The binder covers a largely helical surface of a bacterial DNA-binding transcriptional regulator of the ArsR family. Leucines and alanines form a nonpolar patch there, bordered by short loops and charged side chains.

Target sequence: MFASTRTYTGYVIPQHPERHQIRLENVLTALGNPLRLKIVRTLAAGGEQACGTILDGVSKSTLTRHWKVLRDSGIIWQRPYGRENLLSLRREDLDARFPGLLDALLTAADVEQTESSPDASERQVTPTSAEATA

The starting design, an 88-residue minibinder: DEKEEAEKIVKEFYRLMKAIQKSGDYNEYDYLSEEIYEAIKPLLKKLLKADDEDYDEYFYGMKLLLKVFEVIYKKEEEKKKKKKKEKK

Here is the predicted structure of the unmutated complex.
Amino acid sequence: MFASTRTYTGYVIPQHPERHQIRLENVLTALGNPLRLKIVRTLAAGGEQACGTILDGVSKSTLTRHWKVLRDSGIIWQRPYGRENLLSLRREDLDARFPGLLDALLTAADVEQTESSPDASERQVTPTSAEATA
Amino acid sequence: DEKEEAEKIVKEFYRLMKAIQKSGDYNEYDYLSEEIYEAIKPLLKKLLKADDEDYDEYFYGMKLLLKVFEVIYKKEEEKKKKKKKEKK
Repeated sequence: MFASTRTYTGYVIPQHPERHQIRLENVLTALGNPLRLKIVRTLAAGGEQACGTILDGVSKSTLTRHWKVLRDSGIIWQRPYGRENLLSLRREDLDARFPGLLDALLTAADVEQTESSPDASERQVTPTSAEATA
Repeated sequence: DEKEEAEKIVKEFYRLMKAIQKSGDYNEYDYLSEEIYEAIKPLLKKLLKADDEDYDEYFYGMKLLLKVFEVIYKKEEEKKKKKKKEKK
């Protein structure tokens, strides 16, 4: 049912706000950082992921600070699994609390990234190998 | 000054909220826009009192919020275009 249905089964689970405790201003503040927004986009694209694989080139201590903010706001689940922490979007909770918000947010974030998109890179080569054999 | 910038931002949110609400039948986007508008006041208060690091985060969040409203508005506009096409 919940992504953390075993949240009180005897291990220390960080406190995740319940669905009704999620406040929009906290969600918006948590996304007031480009790195945290990138974490959210990565989870949206790839689903539940280990914290160590979410972003290349970012130290574990930096990532930990940022996902704690996302967790406390209610945007992500942190699920301990062995030595790892698995992170996932609380999509069902966010959609229930704020219908349309997550989709609009992901769309808005994509617009911000596409202005520096590499798909607009100039293709310098188009070998129109028109045969001109004599 | 900073007070003028904050007032300008609030006016933009109000305009966008009204534009979303006028786009058609009352729907989830109308509800969401009301919730967002209600959340603006605490964010602006934090922005006006923020230290350098917190200021950047609140400002970035406010910019993201405006982009969210633009996305919602565009979705409602596309909905109206599709309705016109399907009314044939």

All structures and effects on binding here are computed, not measured. Every change is to the binder, and target residues are marked as such. Each variant is compared with the parent sequence, the best design up to that point.

## Variant 1

Problem: The binder's loop residue Tyr29 grazes target Pro99 and Gly100, while Gly61 in helix 3 grazes target Leu28 and Gly32. Does Y29E+G61A make this a weaker predicted binder?

Solution: Yes, weaker, and the starting design stays. The variant has no reliable modelled placement, so the effects of the new charge and the added methyl group cannot be separated.

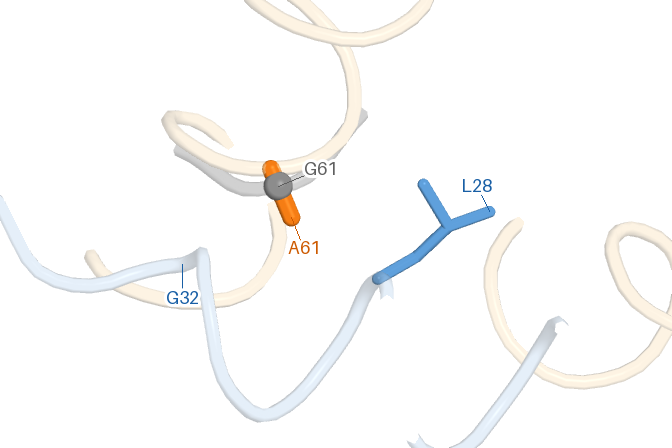
G61A beside target Leu28 and Gly32, with the old side chain gray, the new one orange and target residues blue. In every panel, a dashed line is a polar contact in that particular model; a bond that most other predictions lack is treated as absent in the text.

## Variant 2

Problem: In helix 3, Glu57 forms a salt bridge with target Arg36, and Tyr58 rests against target Thr29. Would E57Q+Y58A be preferred over the parent sequence?

Solution: No; neither is predicted to bind better, and the parent stays. Gln57 only brushes target Gly32, and Ala58 makes no lasting contact. Why losing both interactions costs so little is unclear.

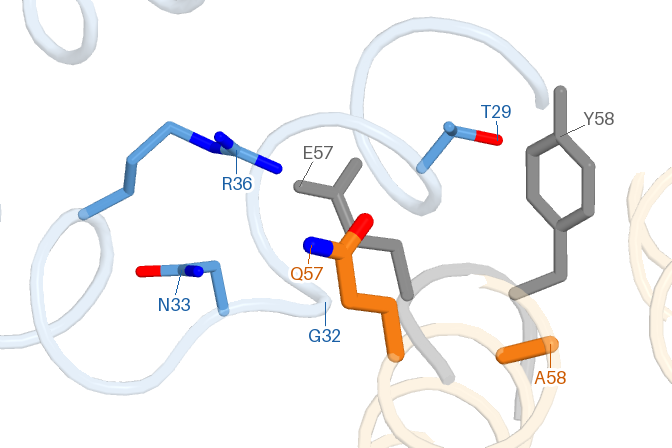
E57Q+Y58A with target Thr29, Gly32, Asn33 and Arg36.

## Variant 3

Problem: Tyr29 lies lightly against target Pro99 and Gly100. Judge the Y29F variant: does predicted binding drop?

Solution: Yes, it drops, and the change is discarded. No dependable pose emerges. Both replacements of Tyr29 remove its phenolic hydroxyl, which may matter, although its faint contacts do not show how.

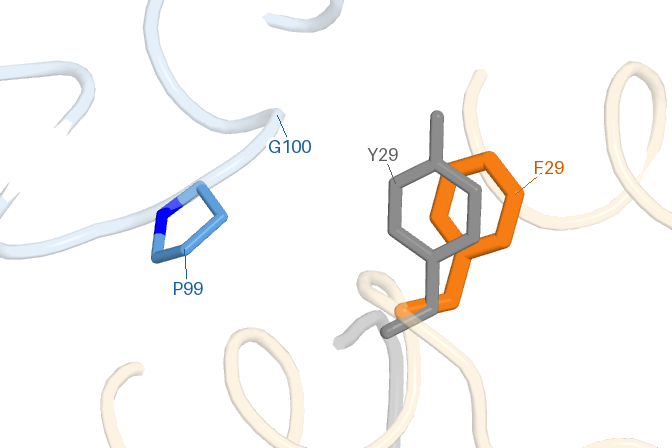
Y29F laid onto the parent's pose, near target Pro99 and Gly100.

## Variant 4

Problem: Glu57 pairs with target Arg36. Does E57Q alone weaken modelled binding?

Solution: Yes, and the parent is kept. The binder's position becomes uncertain. Glutamine keeps the shape of glutamate without its charge, so the salt bridge may help. Yet the same change is tolerated alongside Y58A, so the bridge cannot be called essential.

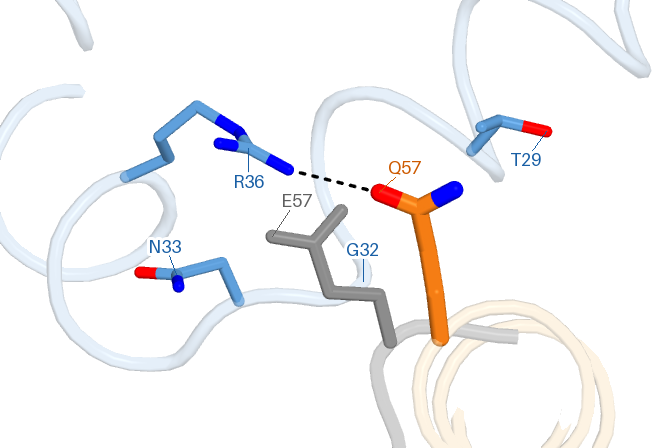
E57Q with target Thr29, Gly32, Asn33 and Arg36.

## Variant 5

Problem: Binder Glu28 meets target Pro99, and Ile36 meets target Leu24. Gly61 skims target Leu28 and Gly32, and Lys75 skims target Asp103. Would E28M+I36A+G61D+K75F be preferred over the parent?

Solution: No, the parent is expected to bind better and stays. The variant cannot be placed with confidence. Trimming a nonpolar contact and putting a charge beside target Leu28 are plausible costs, but neither is isolated.

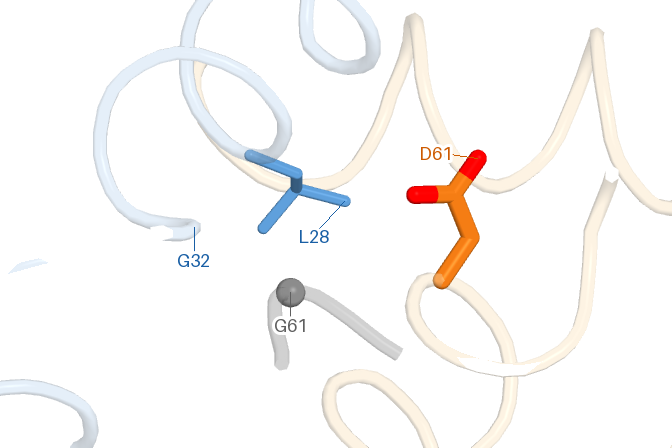
G61D laid onto the parent's pose, beside target Leu28 and Gly32.

## Variant 6

Problem: In helix 2, Glu35 grazes target Leu24, Arg97 and Phe98, and Leu43 contacts target Glu25 and Leu28. In helix 3, Val68 sits against target Ala104 and Leu105, and Ile72 brushes target Ala104. Judge E35M+L43R+V68I+I72F: does computed binding drop?

Solution: Yes, it drops, and the set is rejected. No trustworthy pose remains. Larger side chains might crowd target Ala104, or arginine might suit the leucine patch poorly.

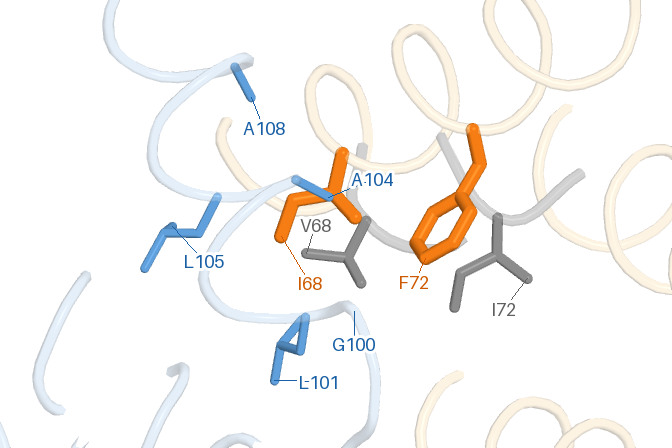
V68I+I72F facing target Leu101, Ala104, Leu105 and Ala108.

## Variant 7

Problem: Binder Glu28 touches target Pro99, while Tyr60 lies across target Gly32, Asn33, Pro34 and Glu112. Does E28D+Y60W make a weaker predicted binder?

Solution: Yes, weaker, so the parent stands. The modelled arrangement is unreliable. Tryptophan may be too bulky here, though the shorter Asp28 could also contribute.

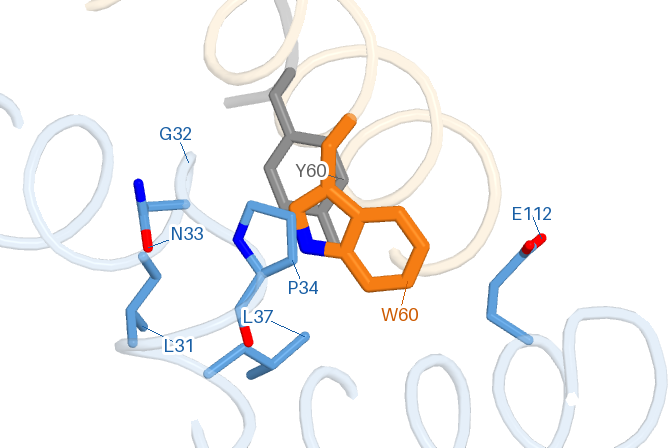
Y60W with target Gly32, Asn33, Pro34, Leu37 and Glu112.

## Variant 8

Problem: Glu57 offers its negative charge to target Arg36. Would E57Y be preferred over the parent?

Solution: No, the prediction favors the parent, which stays. The variant finds no well-defined position. As with E57Q alone, removing the charge may be the cost, here combined with the bulk of a ring.

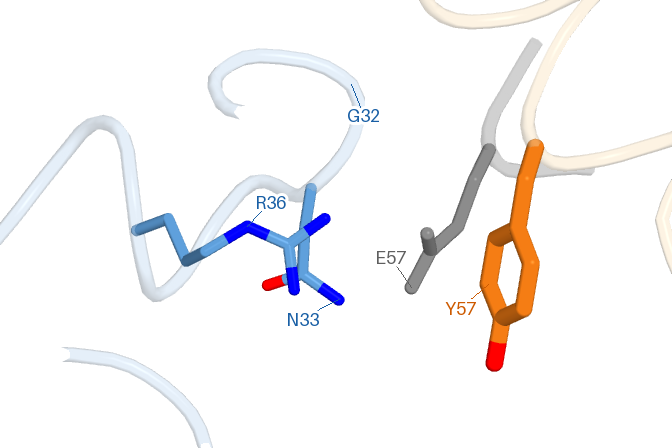
E57Y laid onto the parent's pose, near target Gly32, Asn33 and Arg36.

## Variant 9

Problem: Tyr60 covers target Gly32, Asn33, Pro34 and Glu112. Judge Y60F: does predicted binding drop?

Solution: No, it climbs, and this variant becomes the parent. Phe60 settles against target Pro34 and Leu37, although binder Leu64 loses target Leu31. Without its hydroxyl, the ring probably suits these nonpolar neighbors better.

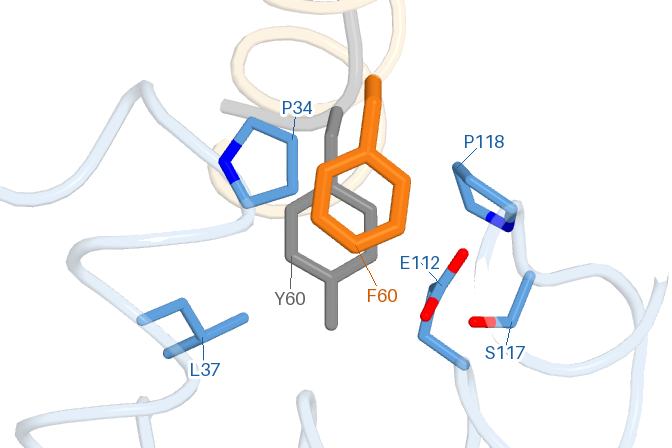
Y60F with target Pro34, Leu37 and Glu112, the old binder laid onto the new pose.

## Variant 10

Problem: Glu35 now touches target Leu24 and forms a salt bridge with target Arg97. Val68 meets target Ala104 and Leu105. Does E35A+V68I weaken computed binding?

Solution: Yes, and neither change is kept. The pose is uncertain. Alanine cannot form the salt bridge, and isoleucine may overfill valine's space. Variant 6 also changes both positions, so their effects remain entangled.

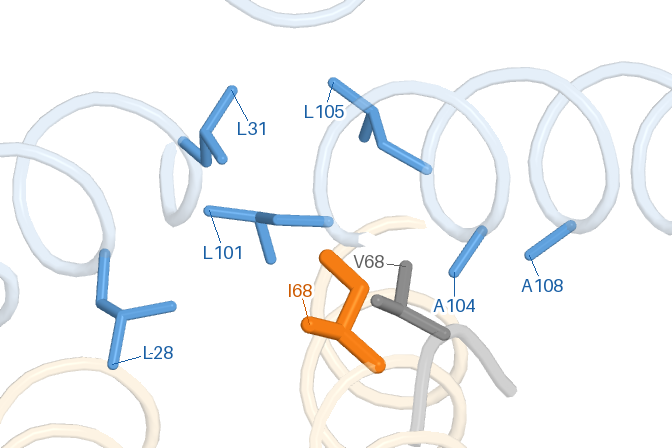
V68I among target Leu28, Leu101, Ala104 and Leu105.

## Variant 11

Problem: Binder Glu28 brushes target Pro99, and Gly61 brushes target Gly32. Lys46 and Phe59 make no lasting target contact. Would E28K+K46R+F59L+G61A be preferred over the parent?

Solution: Yes, it is predicted to bind better, and all four changes carry forward. Lys28 lies more firmly against target Pro99, and Ala61 grazes target Leu28 and Gly32. Arg46 and Leu59 stay clear of the target, and binder Pro42 loses target Glu25. Lysine's long nonpolar stem may suit proline, and alanine may steady helix 3, but no single change can be credited.

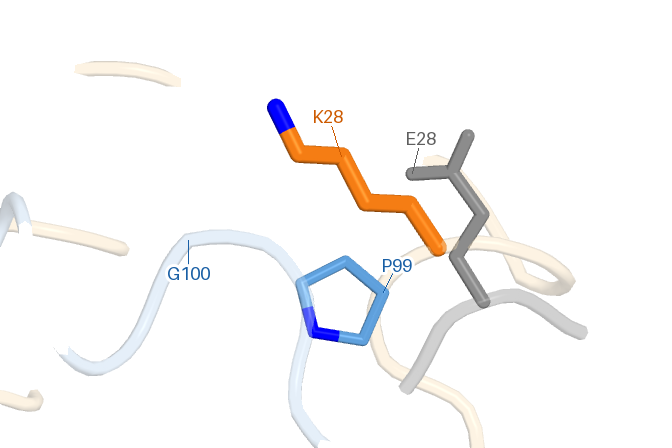
E28K beside target Pro99 and Gly100.

## Variant 12

Problem: Met17, in helix 1, has no consistent contact with the target. Judge M17Y: does modelled binding drop?

Solution: No, it holds steady, and the parent stays. Tyr17 is also away from the interface, which probably explains the tolerance. Elsewhere, Leu64 gains target Leu105 while Ile36 loses target Leu24.

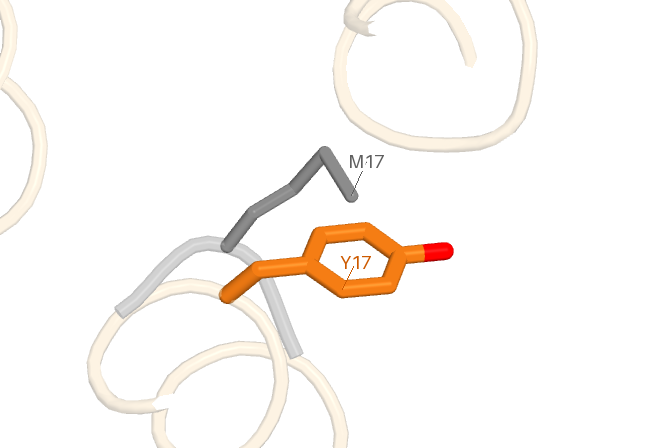
M17Y, the old binder laid onto the new pose, with no target residue close enough to draw.

## Variant 13

Problem: Ala39 grazes target Glu25, Ala61 grazes target Leu28 and Gly32, and Lys74 has no stable contact. Glu57 touches target Gly32, hydrogen-bonds to target Asn33 and pairs with target Arg36. Does A39V+E57D+A61N+K74R make a weaker predicted binder?

Solution: No, binding is about unchanged, and the parent stays. The shorter Asp57 only skims target Gly32, and Arg74 makes no contact that lasts. However, Val39 reaches target Glu25 and Leu28, Asn61 hydrogen-bonds to the backbone of target Gly32, and Leu64 gains target Leu105. Gains and losses may cancel.

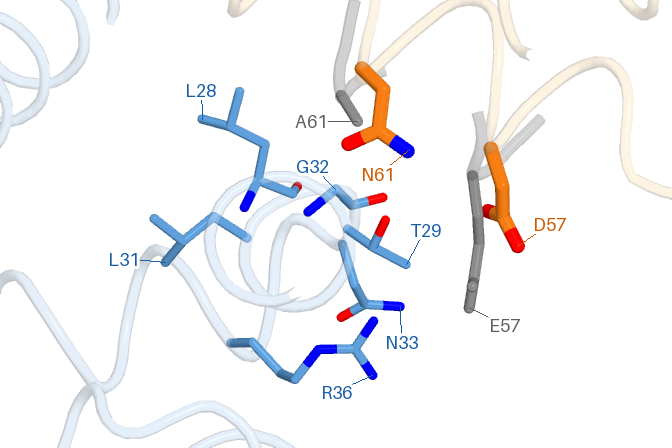
A61N+E57D with target Leu28, Gly32, Asn33 and Arg36.

## Variant 14

Problem: Glu57 engages target Gly32, Asn33 and Arg36, and Lys67 touches target Glu112. Val68 meets target Ala104 and Leu105, and Ile72 meets target Ala104. Would E57L+K67V+V68Y+I72K be preferred over the parent?

Solution: No, the parent is predicted to bind far better and is retained. No credible pose is found. The set removes charges that complement the target and brings bulk and charge to a nonpolar patch, any of which could hurt.

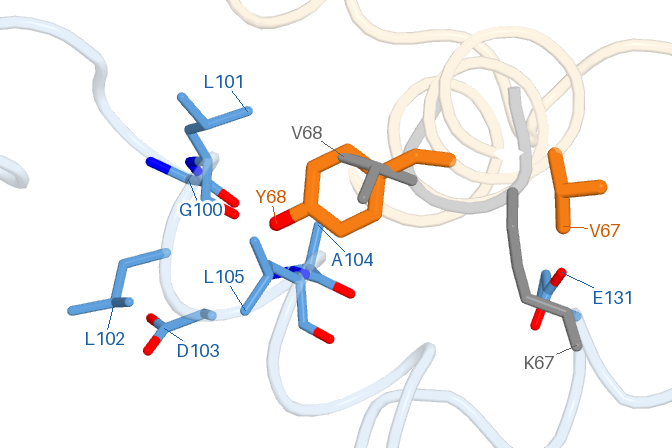
V68Y+K67V laid onto the parent's pose, near target Leu101, Ala104 and Leu105.

## Variant 15

Problem: In helix 3, Phe69 has no regular target contact, and Lys75 lightly touches target Asp103 and Thr107. Judge F69L+K75N: does computed binding drop?

Solution: No, it climbs, and this becomes the parent. Neither new residue holds a target contact, but Leu64 gains target Leu105. That gain also appears in variants 12 and 13 without benefit, so the contacts leave the improvement unexplained.

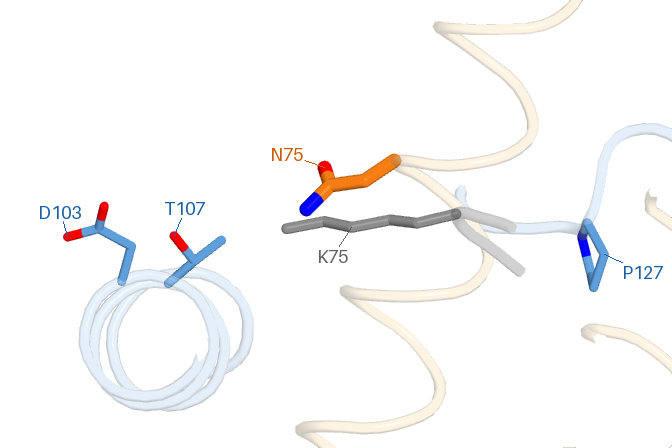
K75N near target Asp103, Thr107 and Pro127.

## Variant 16

Problem: Leu43, in helix 2, rests on target Leu28. Does L43I make a weaker predicted binder?

Solution: No, a stronger one, which becomes the parent. Ile43 touches both target Leu28 and Thr29. Elsewhere, Tyr31 gains target Leu101 and Glu35 gains target Leu24. Isoleucine branches closer to the backbone, which may seat helix 2 more snugly while keeping the contact nonpolar.

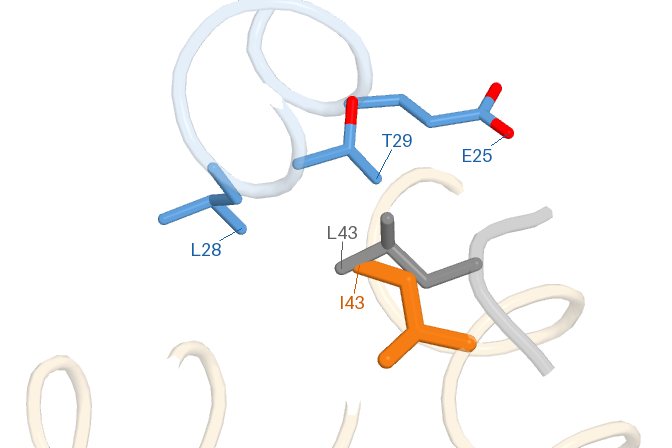
L43I with target Glu25, Leu28 and Thr29.

## Variant 17

Problem: The binder's loop residue Tyr31 lies against target Phe98, Pro99 and Leu101, hydrogen-bonding to the backbone of the last two. Pro42 touches target Glu25. Would Y31D+P42I be preferred over the parent?

Solution: No, the parent is expected to bind better and stays. Asp31 loses hold of the target, while Ile42 still meets target Glu25. The binder shifts: Leu32, Ile43 and Tyr58 gain contacts, but Glu35 loses target Leu24 and Leu64 loses target Leu105. Losing the tyrosine is the likelier cause, since a small charged side chain cannot cover that nonpolar loop.

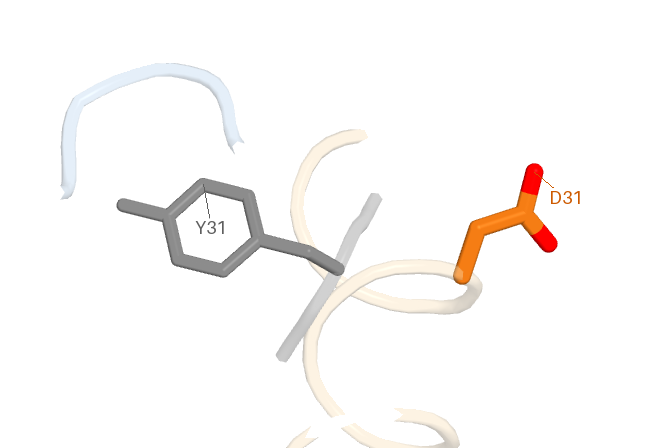
Y31D, the old binder laid onto the new pose, with no target residue near enough to draw.

## Variant 18

Problem: Ile36 and Ala39 touch target Leu24, and Ala39 also meets target Glu25. Glu57 engages target Gly32, Asn33 and Arg36, while Phe60 covers target Gly32, Asn33, Pro34 and Leu37. Judge I36A+A39K+E57W+F60H: does predicted binding drop?

Solution: Yes, it drops steeply, and the parent stays. Ala36 loses contact, Lys39 only grazes target Glu25, Trp57 moves to target Pro34, and His60 hydrogen-bonds to target Glu112. In the shifted pose, Lys28 and Ile40 gain contacts, but Tyr31 loses target Leu101 and Glu35 loses target Leu24 and Arg97. The new contacts apparently cannot replace the lost nonpolar packing and salt bridges.

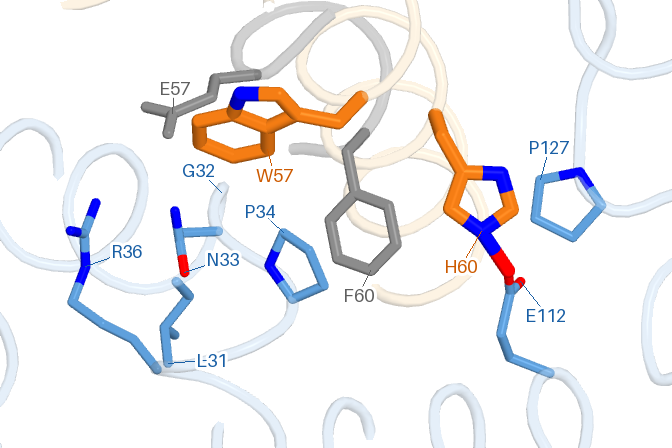
F60H+E57W with target Gly32, Asn33, Pro34, Arg36 and Glu112.

## Variant 19

Problem: Tyr58 just reaches target Thr29. Does Y58L weaken modelled binding?

Solution: No, it is essentially unchanged, and the parent stays. Leu58 makes the same faint contact, though Ile43 loses target Leu28. Together with variant 2, this suggests that position 58 does not need a ring.

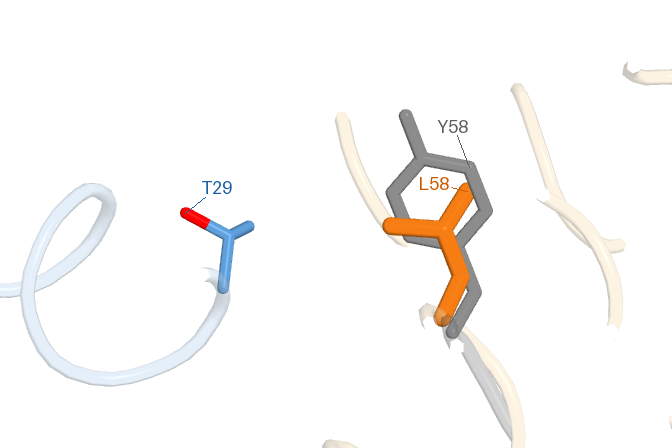
Y58L beside target Thr29.

## What the target wants

The best design is variant 16, which carries E28K+L43I+K46R+F59L+Y60F+G61A+F69L+K75N. It is predicted to bind far better than the start, with a confidently modelled interface.

Final sequence: DEKEEAEKIVKEFYRLMKAIQKSGDYNKYDYLSEEIYEAIKPILKRLLKADDEDYDEYLFAMKLLLKVLEVIYKNEEEKKKKKKKEKK

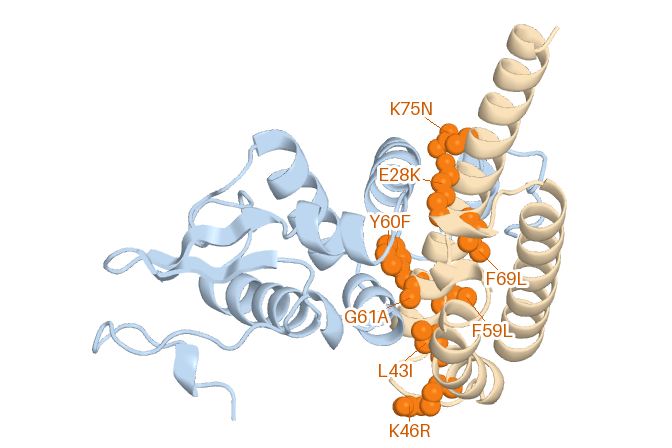
The final complex, with the target pale blue, the binder pale orange and side chains that differ from the start as orange spheres.

The predictions favor a closely fitted nonpolar center. The best-isolated preferences are phenylalanine at binder position 60, against target Pro34 and Leu37, and isoleucine at 43, against target Leu28 and Thr29. Ile36 and Ala39 cover target Leu24, Leu65 meets target Leu28, and Leu64 spans target Leu37 and Leu105. Val68, Val71 and Ile72 gather around target Ala104.

At the edges, the predictions favor tyrosines at binder positions 29 and 31, beside the target's Pro99 loop. They also favor complementary charges: Glu35 for target Arg97, Glu57 for target Arg36 and Lys67 for target Glu112. Of these, only Glu57 is changed alone, and its salt bridge can be spared in some combinations. Positions 17 and 58 appear tolerant.

The predictions argue against replacing Tyr29, or removing the charge of Glu57 by itself. With less certainty, because the changes come in groups, they discourage enlarging Val68, shrinking Ile36, putting tryptophan or histidine at 60, and placing charges at 31, 43 or 72, where the target offers mainly nonpolar partners.